# Mutating a minibinder against a MarR family regulator

The target was a putative MarR family transcriptional regulator from Rhodococcus: MERSRGLPTDRPAVGQLLVRLLHEFRRELSEPMAARGYGDIRPPHLQIFGNIGWDGRRLTEIAARAELSLSAASELINDLEELGYVERVPDARDRRAKLVVPTVRGRQALQDAAVRVAEIERHWGSLVGHDRFDDACYLLSSLLDELNPEGR

The starting binder had 63 residues: MSEKEYRLFIELLRAMMEYARDPSPESLEKVARAAEKLAEYSGEEDVRMVVRAFRFFYNEFNN

Backbone model:
Amino acid sequence: MERSRGLPTDRPAVGQLLVRLLHEFRRELSEPMAARGYGDIRPPHLQIFGNIGWDGRRLTEIAARAELSLSAASELINDLEELGYVERVPDARDRRAKLVVPTVRGRQALQDAAVRVAEIERHWGSLVGHDRFDDACYLLSSLLDELNPEGR
Amino acid sequence: MSEKEYRLFIELLRAMMEYARDPSPESLEKVARAAEKLAEYSGEEDVRMVVRAFRFFYNEFNN
């Protein structure tokens, strides 16, 4: 079948897949998080919040991990600080530098988010098969490594 | 997720974080006990999902 060899499957283009899947992920994360009392956090805050980590990081590292400009990261961190999720503290290794660290409320939010991420992955895996879901995630991770060979 | 599954999930996650910060026979034993509790309650797949959430949550991919 000549047309079937050159015919793409009836699937969205990769960009559409990524945008639509990101929207679904954000919805499945944000709605339950809001119900747990974290409704003041919105998707941009969630993106950068996950890159702060449990022990905190310097703003430049957070920006790099979140793939944001330093100014955009700074604005989001200022919002999170005002909302009481993070604070800036002196870096014990270099007192002229500051770490952005989660507060008690921030760490609780991170724990609740970790549970929700696990729930999302379990749910999505159940829809398509857990092995297939894992294979897809592994493939996407490998693609990212090829597109962004940072650190190597 | 049930309340008990949530508490077991968090117990294992915290034990893993403690072990990562201060590796010792005692902290490793805490991880093992928490993993056994969760696996017994809801299965080994949930333990693997905590490991995956730990890596994402802690944002540590070393190498």
């Amino acid at each position: 079948m000549e047309r079937s060899r050159g015919l793409p499957t009836d699937r969205p283009a990769v960009g559409q897949l990524l945008v639509r899947l990101l929207h679904e992920f954000r919805r499945e994360l944000s709605e339950p998080m809001a119900a747990r009392g974290y409704g003041d956090i919105r998707p941009p805050h969630l993106q950068i919040f996950g890159n702060i980590g449990w022990d905190g990081r310097r703003l430049t590292e957070i920006a790099a991990r979140a793939e944001l400009s330093l100014s955009a990261a700074s604005e989001l961190i200022n919002d999170l600080e005002e909302l009481g999720y993070v604070e800036r503290v002196p870096d014990a290794r270099d007192r002229r530098a500051k770490l952005v660290v989660p507060t008690v409320r921030g760490r609780q939010a991170l724990q609740d988010a970790a549970v929700r991420v696990a729930e999302i992955e379990r749910h999505w895996g159940s829809l398509v098969g857990h092995d297939r879901f894992d294979d897809a995630c592994y493939l996407l991770s490998s693609l990212l490594d090829e597109l962004n060979p940072e650190g190597r | 997720m049930s309340e008990k599954e949530y508490r077991l999930f968090i117990e294992l996650l915290r034990a893993m974080m403690e072990y990562a910060r201060d590796p010792s026979p005692e902290s490793l034993e805490k991880v093992a006990r928490a993993a056994e509790k969760l696996a017994e309650y809801s299965g080994e797949e949930d333990v693997r999902m905590v490991v995956r959430a730990f890596r994402f949550f802690y944002n540590e991919f070393n190498n």

The site centered on the target helix spanning L110 to R122, with nonpolar A114, V115, V117 and A118 in the middle and charged residues at the far end. A nearby target loop carried W54 and D55. All structures and outcomes here were computed from models of the interface, not measured.

## Along the target's central helix

The starting binder, which had no reliable pose on the target, was the initial working design. Adding E5L, M49A and N59G was expected to hurt. This design could not be placed with confidence either, so no contacts explained the result.

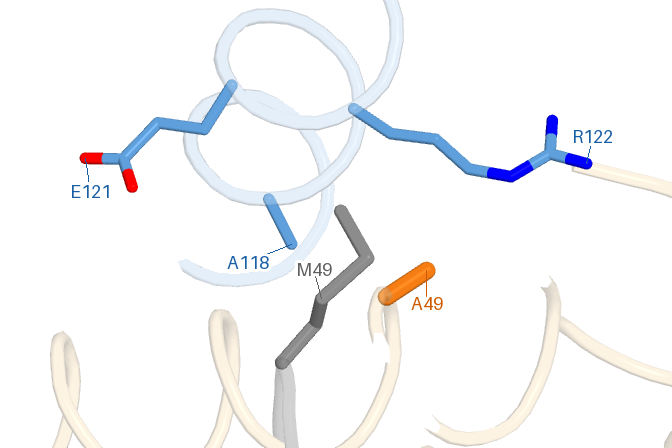
M49A beside target A118, E121 and R122, with the old side chain gray, the new one orange and the target's residues blue. Here and below, any dashes link polar atoms that lie close in one sampled model; the text goes by what most predictions agree on, which may be fewer bonds.

A design with E5D, F9L and A53F also ranked worse than the start. It trimmed side chains on binder helix 1 and added a ring to helix 3, but without a dependable pose the cause remained unclear.

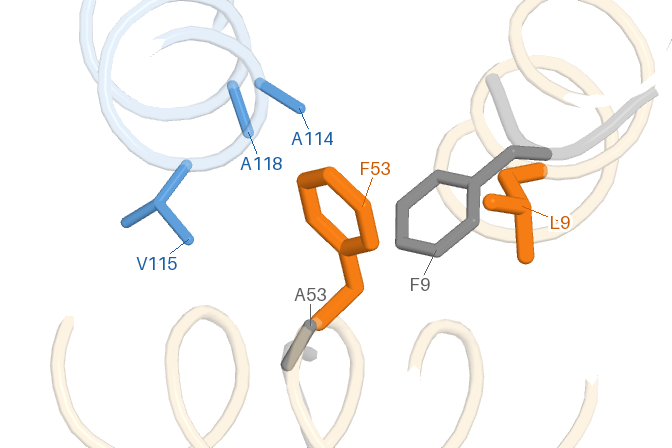
A53F and F9L near target A114, V115 and A118, with the old binder laid onto the new pose.

I10L, L13V and M49A together were predicted to bind better, giving a new working design. A defined pose emerged: L10 rested on target Q111 and V115, V13 on target Q111 and A114, and A49 on target A118. Smaller side chains at 13 and 49 may have let the helices approach, though no mutation could be credited alone.

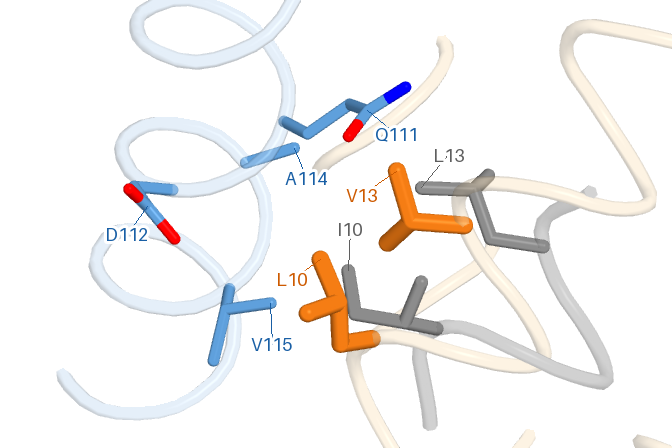
I10L and L13V beside target Q111, A114 and V115.

The combination F9S, F57Y and Y58F ranked far worse, and its placement became uncertain. Binder F9 had covered target V115 and A118, F57 had lain against target L110, A113, A114 and V117, and Y58 had met target W54. Swapping the ring at 9 for a small, polar serine plausibly sacrificed nonpolar packing.

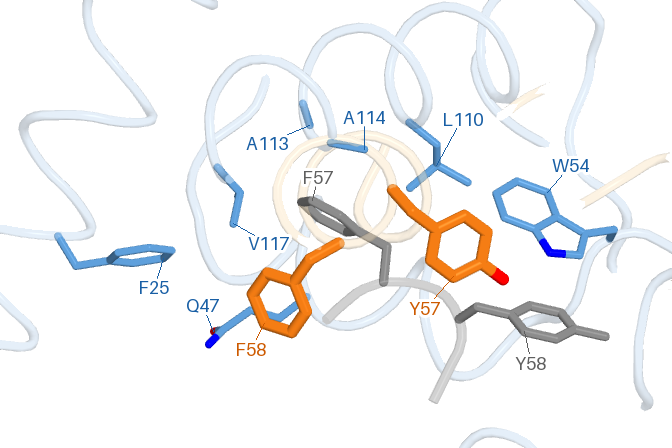
F57Y and Y58F laid onto the earlier pose, near target W54, L110 and A114.

V13D with R21V was predicted to be very harmful, leaving no trustworthy pose. Aspartate put a charge where valine had touched target Q111 and A114, and burying a charge is usually costly. R21V removed the arginine that had leaned on target W54 and formed a salt bridge with target D55.

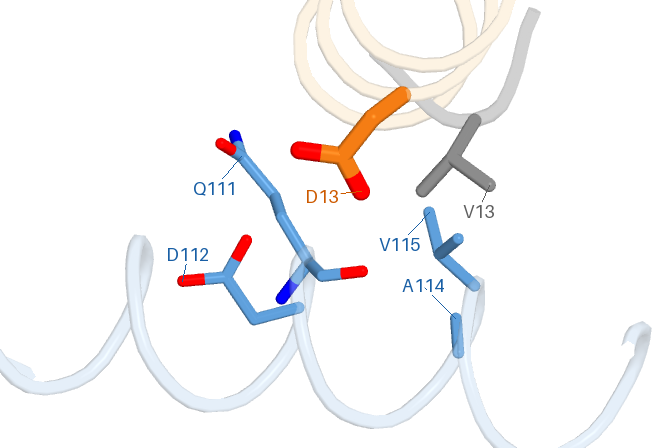
V13D laid onto the earlier pose, near target Q111, D112 and A114.

The design carrying V13F and R52P was predicted to bind far worse and had no settled position. Phenylalanine may have been too bulky beside target A114. Proline tends to break helices, and it also removed binder R52's salt bridges to target E121 and D134. Either mutation could have been responsible.

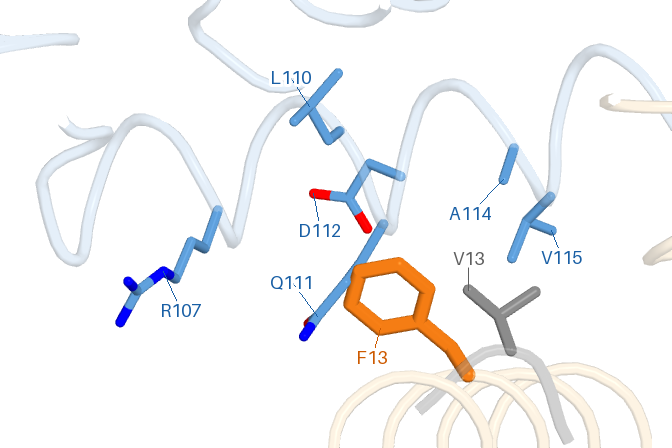
V13F laid onto the earlier pose, near target L110, Q111 and A114.

## The charged edges

D46M plus A49S was expected to hurt badly, and the pose again became unreliable. Methionine could not replace the salt bridge from binder D46 to target R122, while serine brought a hydroxyl to the nonpolar contact between A49 and target A118. Their costs could not be separated.

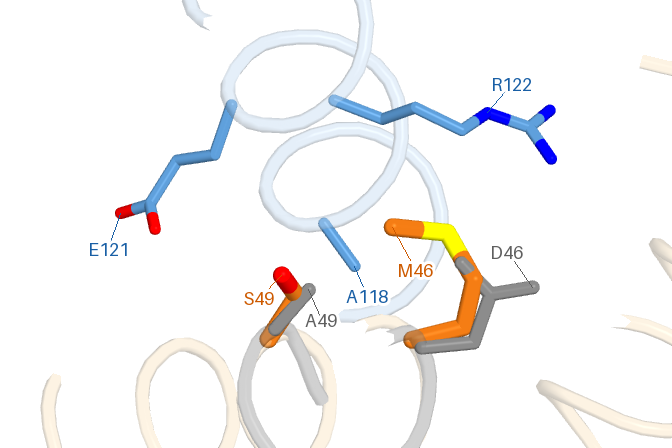
D46M and A49S beside target A118, E121 and R122.

E5D, R21Q and A49G were predicted to be harmless as a set, but with no gain they were not kept. The shorter D5 still paired with target R122. Q21 only grazed target W54 and D55, G49 hardly reached target A118, and binder R52 lost its bridge to target D134. These thinner contacts did not explain the level ranking.

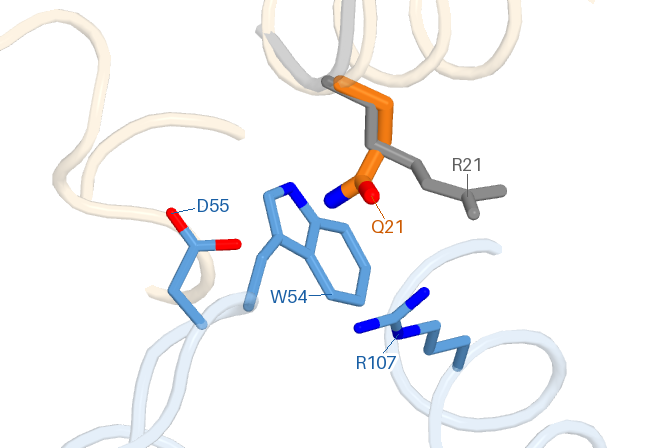
R21Q near target W54, D55 and R107, with the old binder laid onto the new pose.

With F9K, F57Y and E60D, the design ranked worse. K9 kept target V115 but lost A118, Y57 packed only against target A114, and binder M1 lost a backbone hydrogen bond to target E119. D60 gained a backbone hydrogen bond to target R57 and a salt bridge to target R65, apparently too little to offset those losses.

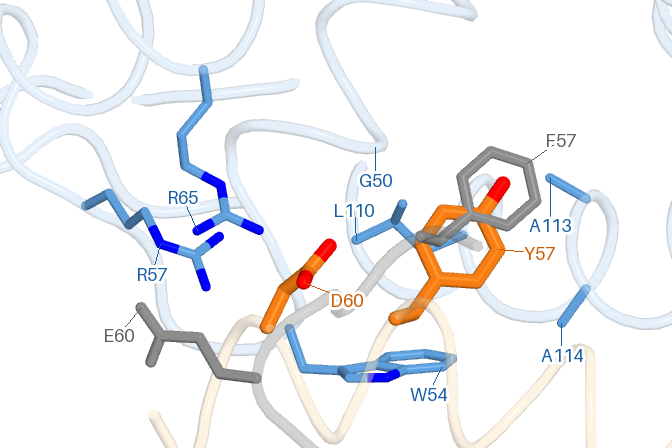
F57Y and E60D near target R57, R65 and A114.

## Around target A118

A53G alone was predicted to bind far better and entered the working design. Alanine's methyl group had pressed on target A114, V117 and A118, whereas glycine only brushed them. Although glycine usually destabilizes a helix, removing the methyl may have let the surrounding surfaces fit more closely. The earlier setback involving bulky A53F was consistent with this reading.

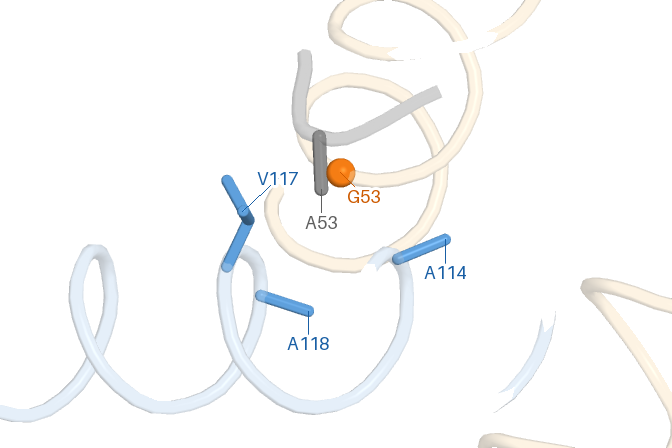
A53G facing target A114, V117 and A118.

Combining F9E, M17A and V50L was predicted to be strongly harmful. E9 gained a salt bridge to target R122 but left A118, A17 kept target W54 but lost Q111, and L50 met target V115 instead of A118. Binder E45 also parted from target H130, and binder R52 from target D134. Once again, a new charge pair seemed a poor trade for packing.

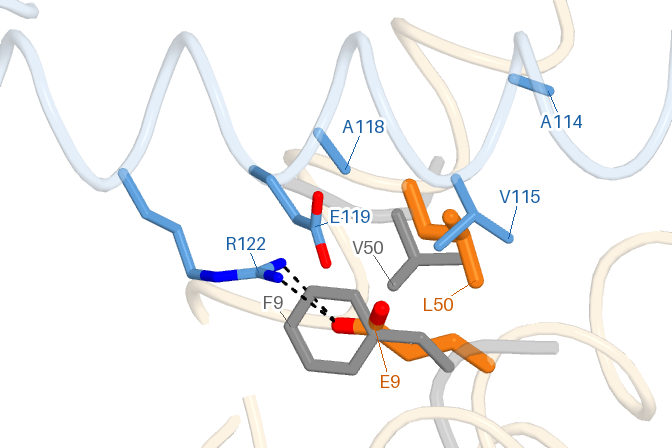
F9E and V50L beside target V115, A118 and R122.

M1E, E5D and F56I ranked far worse, with no credible pose. M1 had rested on target E119, which a glutamate might repel. F56 had covered target F25 and V117, which the shorter, branched isoleucine might not span. E5D had appeared in a harmless set, making it the less likely cause.

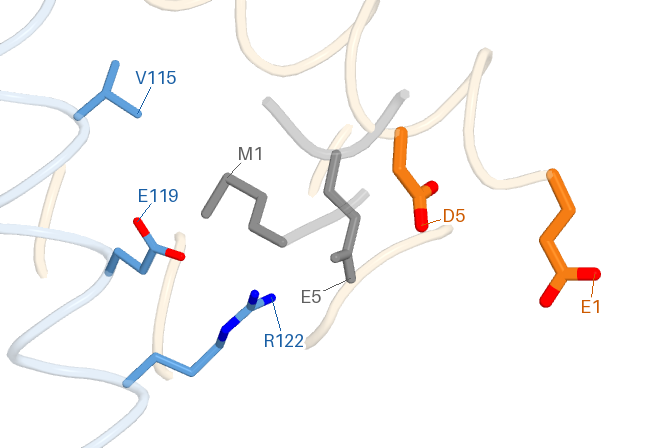
M1E and E5D laid onto the earlier pose, near target E119 and R122.

## Around target W54 and L110

M17I, L28E and Y58F were expected to help, and all were carried forward. I17 held target W54 while releasing Q111, and E28, on binder helix 2, made no lasting target contact. Without the hydroxyl, F58 touched target L110 as well as W54, perhaps suiting this nonpolar patch better. Binder E60 also gained a hydrogen bond to the backbone of target W54 and a salt bridge to target R57.

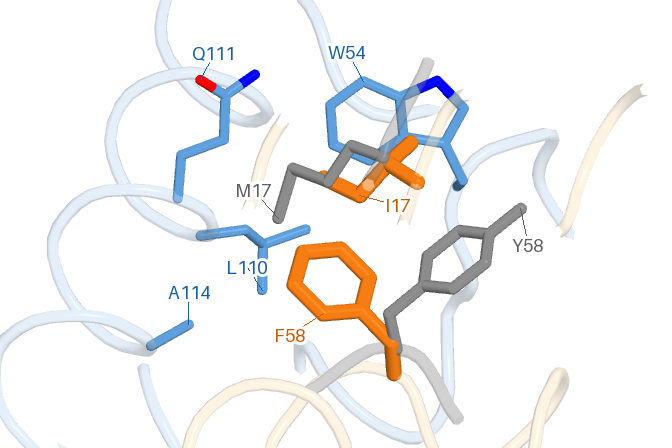
Y58F and M17I beside target W54, L110 and Q111.

The design with F57Y and N59G ranked better and became the working design. Y57 gave up target L29 and V117 but reached target L46, packing against it and hydrogen bonding to its backbone. G59 shed asparagine's faint contacts with target G50 and N51, and binder E60 lost its hydrogen bond to target W54. F57Y had earlier appeared in losing designs, both mutated at F9 and lacking G53, so its value may have depended on context.

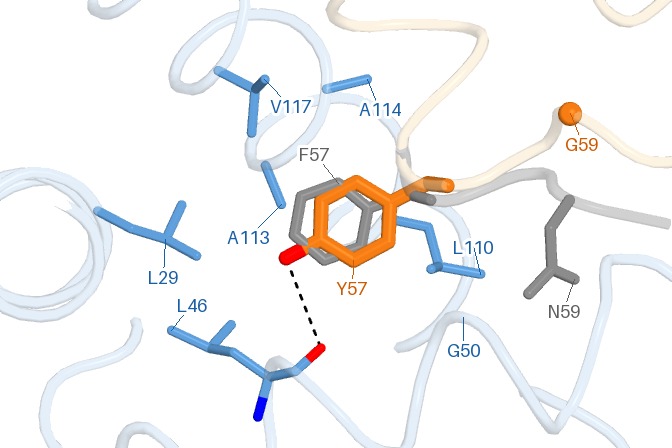
F57Y and N59G near target L46, G50 and L110.

## The nonpolar face and its margins

F9S with E60D was predicted to bind worse. S9 retained target V115 but lost A118. The ranking fell despite a salt bridge from D60 to target R65 and new contacts elsewhere, including a hydrogen bond from binder E45 to target H130. This again suggested that the ring at 9 was hard to replace.

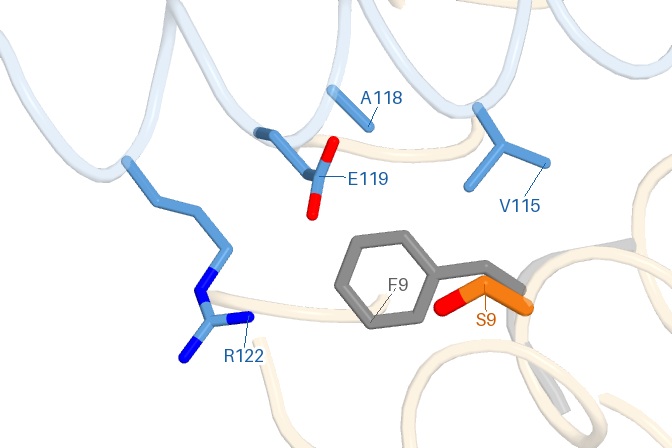
F9S beside target V115 and A118.

M16L ranked about the same and was not adopted. Neither side chain made steady contact with the target, which probably explained why this conservative nonpolar swap mattered so little.

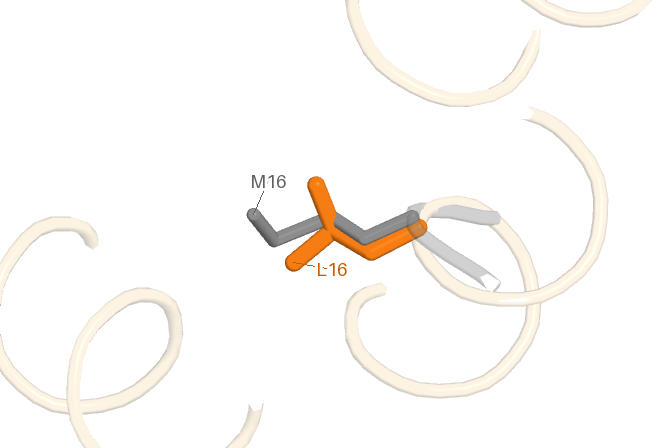
M16L, with no target residue close enough to be drawn.

A49Q was predicted to be harmful. Alanine had touched just target A118, while glutamine also reached target E121 and R122. The longer polar side chain may have crowded the helices, so touching more of the target need not mean a better fit.

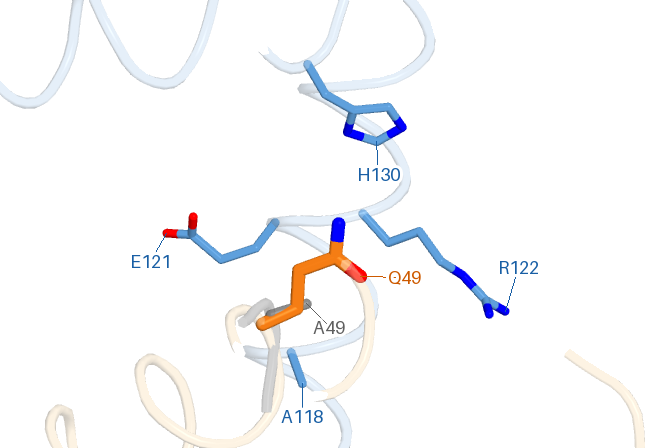
A49Q beside target A118, E121 and R122.

## The whole interface

The best design ranked far better than the start and had a confidently predicted interface. It carried I10L, L13V, M17I, L28E, M49A, A53G, F57Y, Y58F and N59G: MSEKEYRLFLELVRAMIEYARDPSPESEEKVARAAEKLAEYSGEEDVRAVVRGFRFYFGEFNN

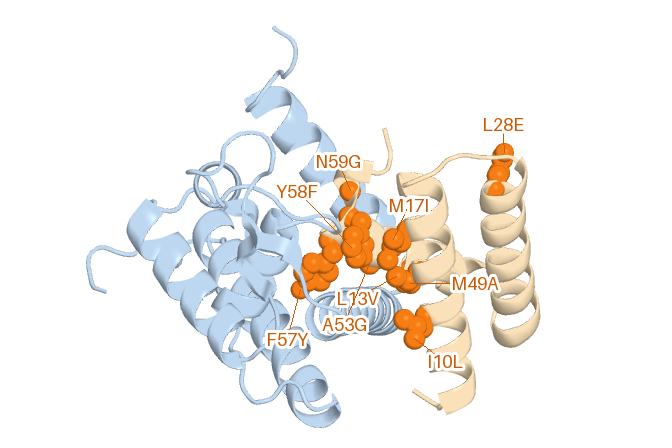
The final complex, with the target pale blue, the binder pale orange and side chains that differ from the start as orange spheres.

The predictions favored very small binder residues facing target A118: glycine at 53, the only gain isolated to one mutation, and alanine at 49. Around them, they favored nonpolar cover for the central helix from binder F9, L10, a compact V13 and F56. Binder I17 and F58 packed against target W54, while Y57 combined aromatic packing with a hydrogen bond to the target backbone. Most of these preferences were inferred from grouped mutations.

At the edges, the favored design matched charges, with binder E5 and D46 facing target R122, binder R52 facing target E121 and D134, and the seemingly more dispensable binder R21 facing target D55. Binder Y6 and R14 added hydrogen bonds to target D112 and Q111, respectively.

The predictions argued against bulk at binder positions 49 and 53, a charge or large ring at 13, proline within helix 3, and giving up F9, even in exchange for a new salt bridge.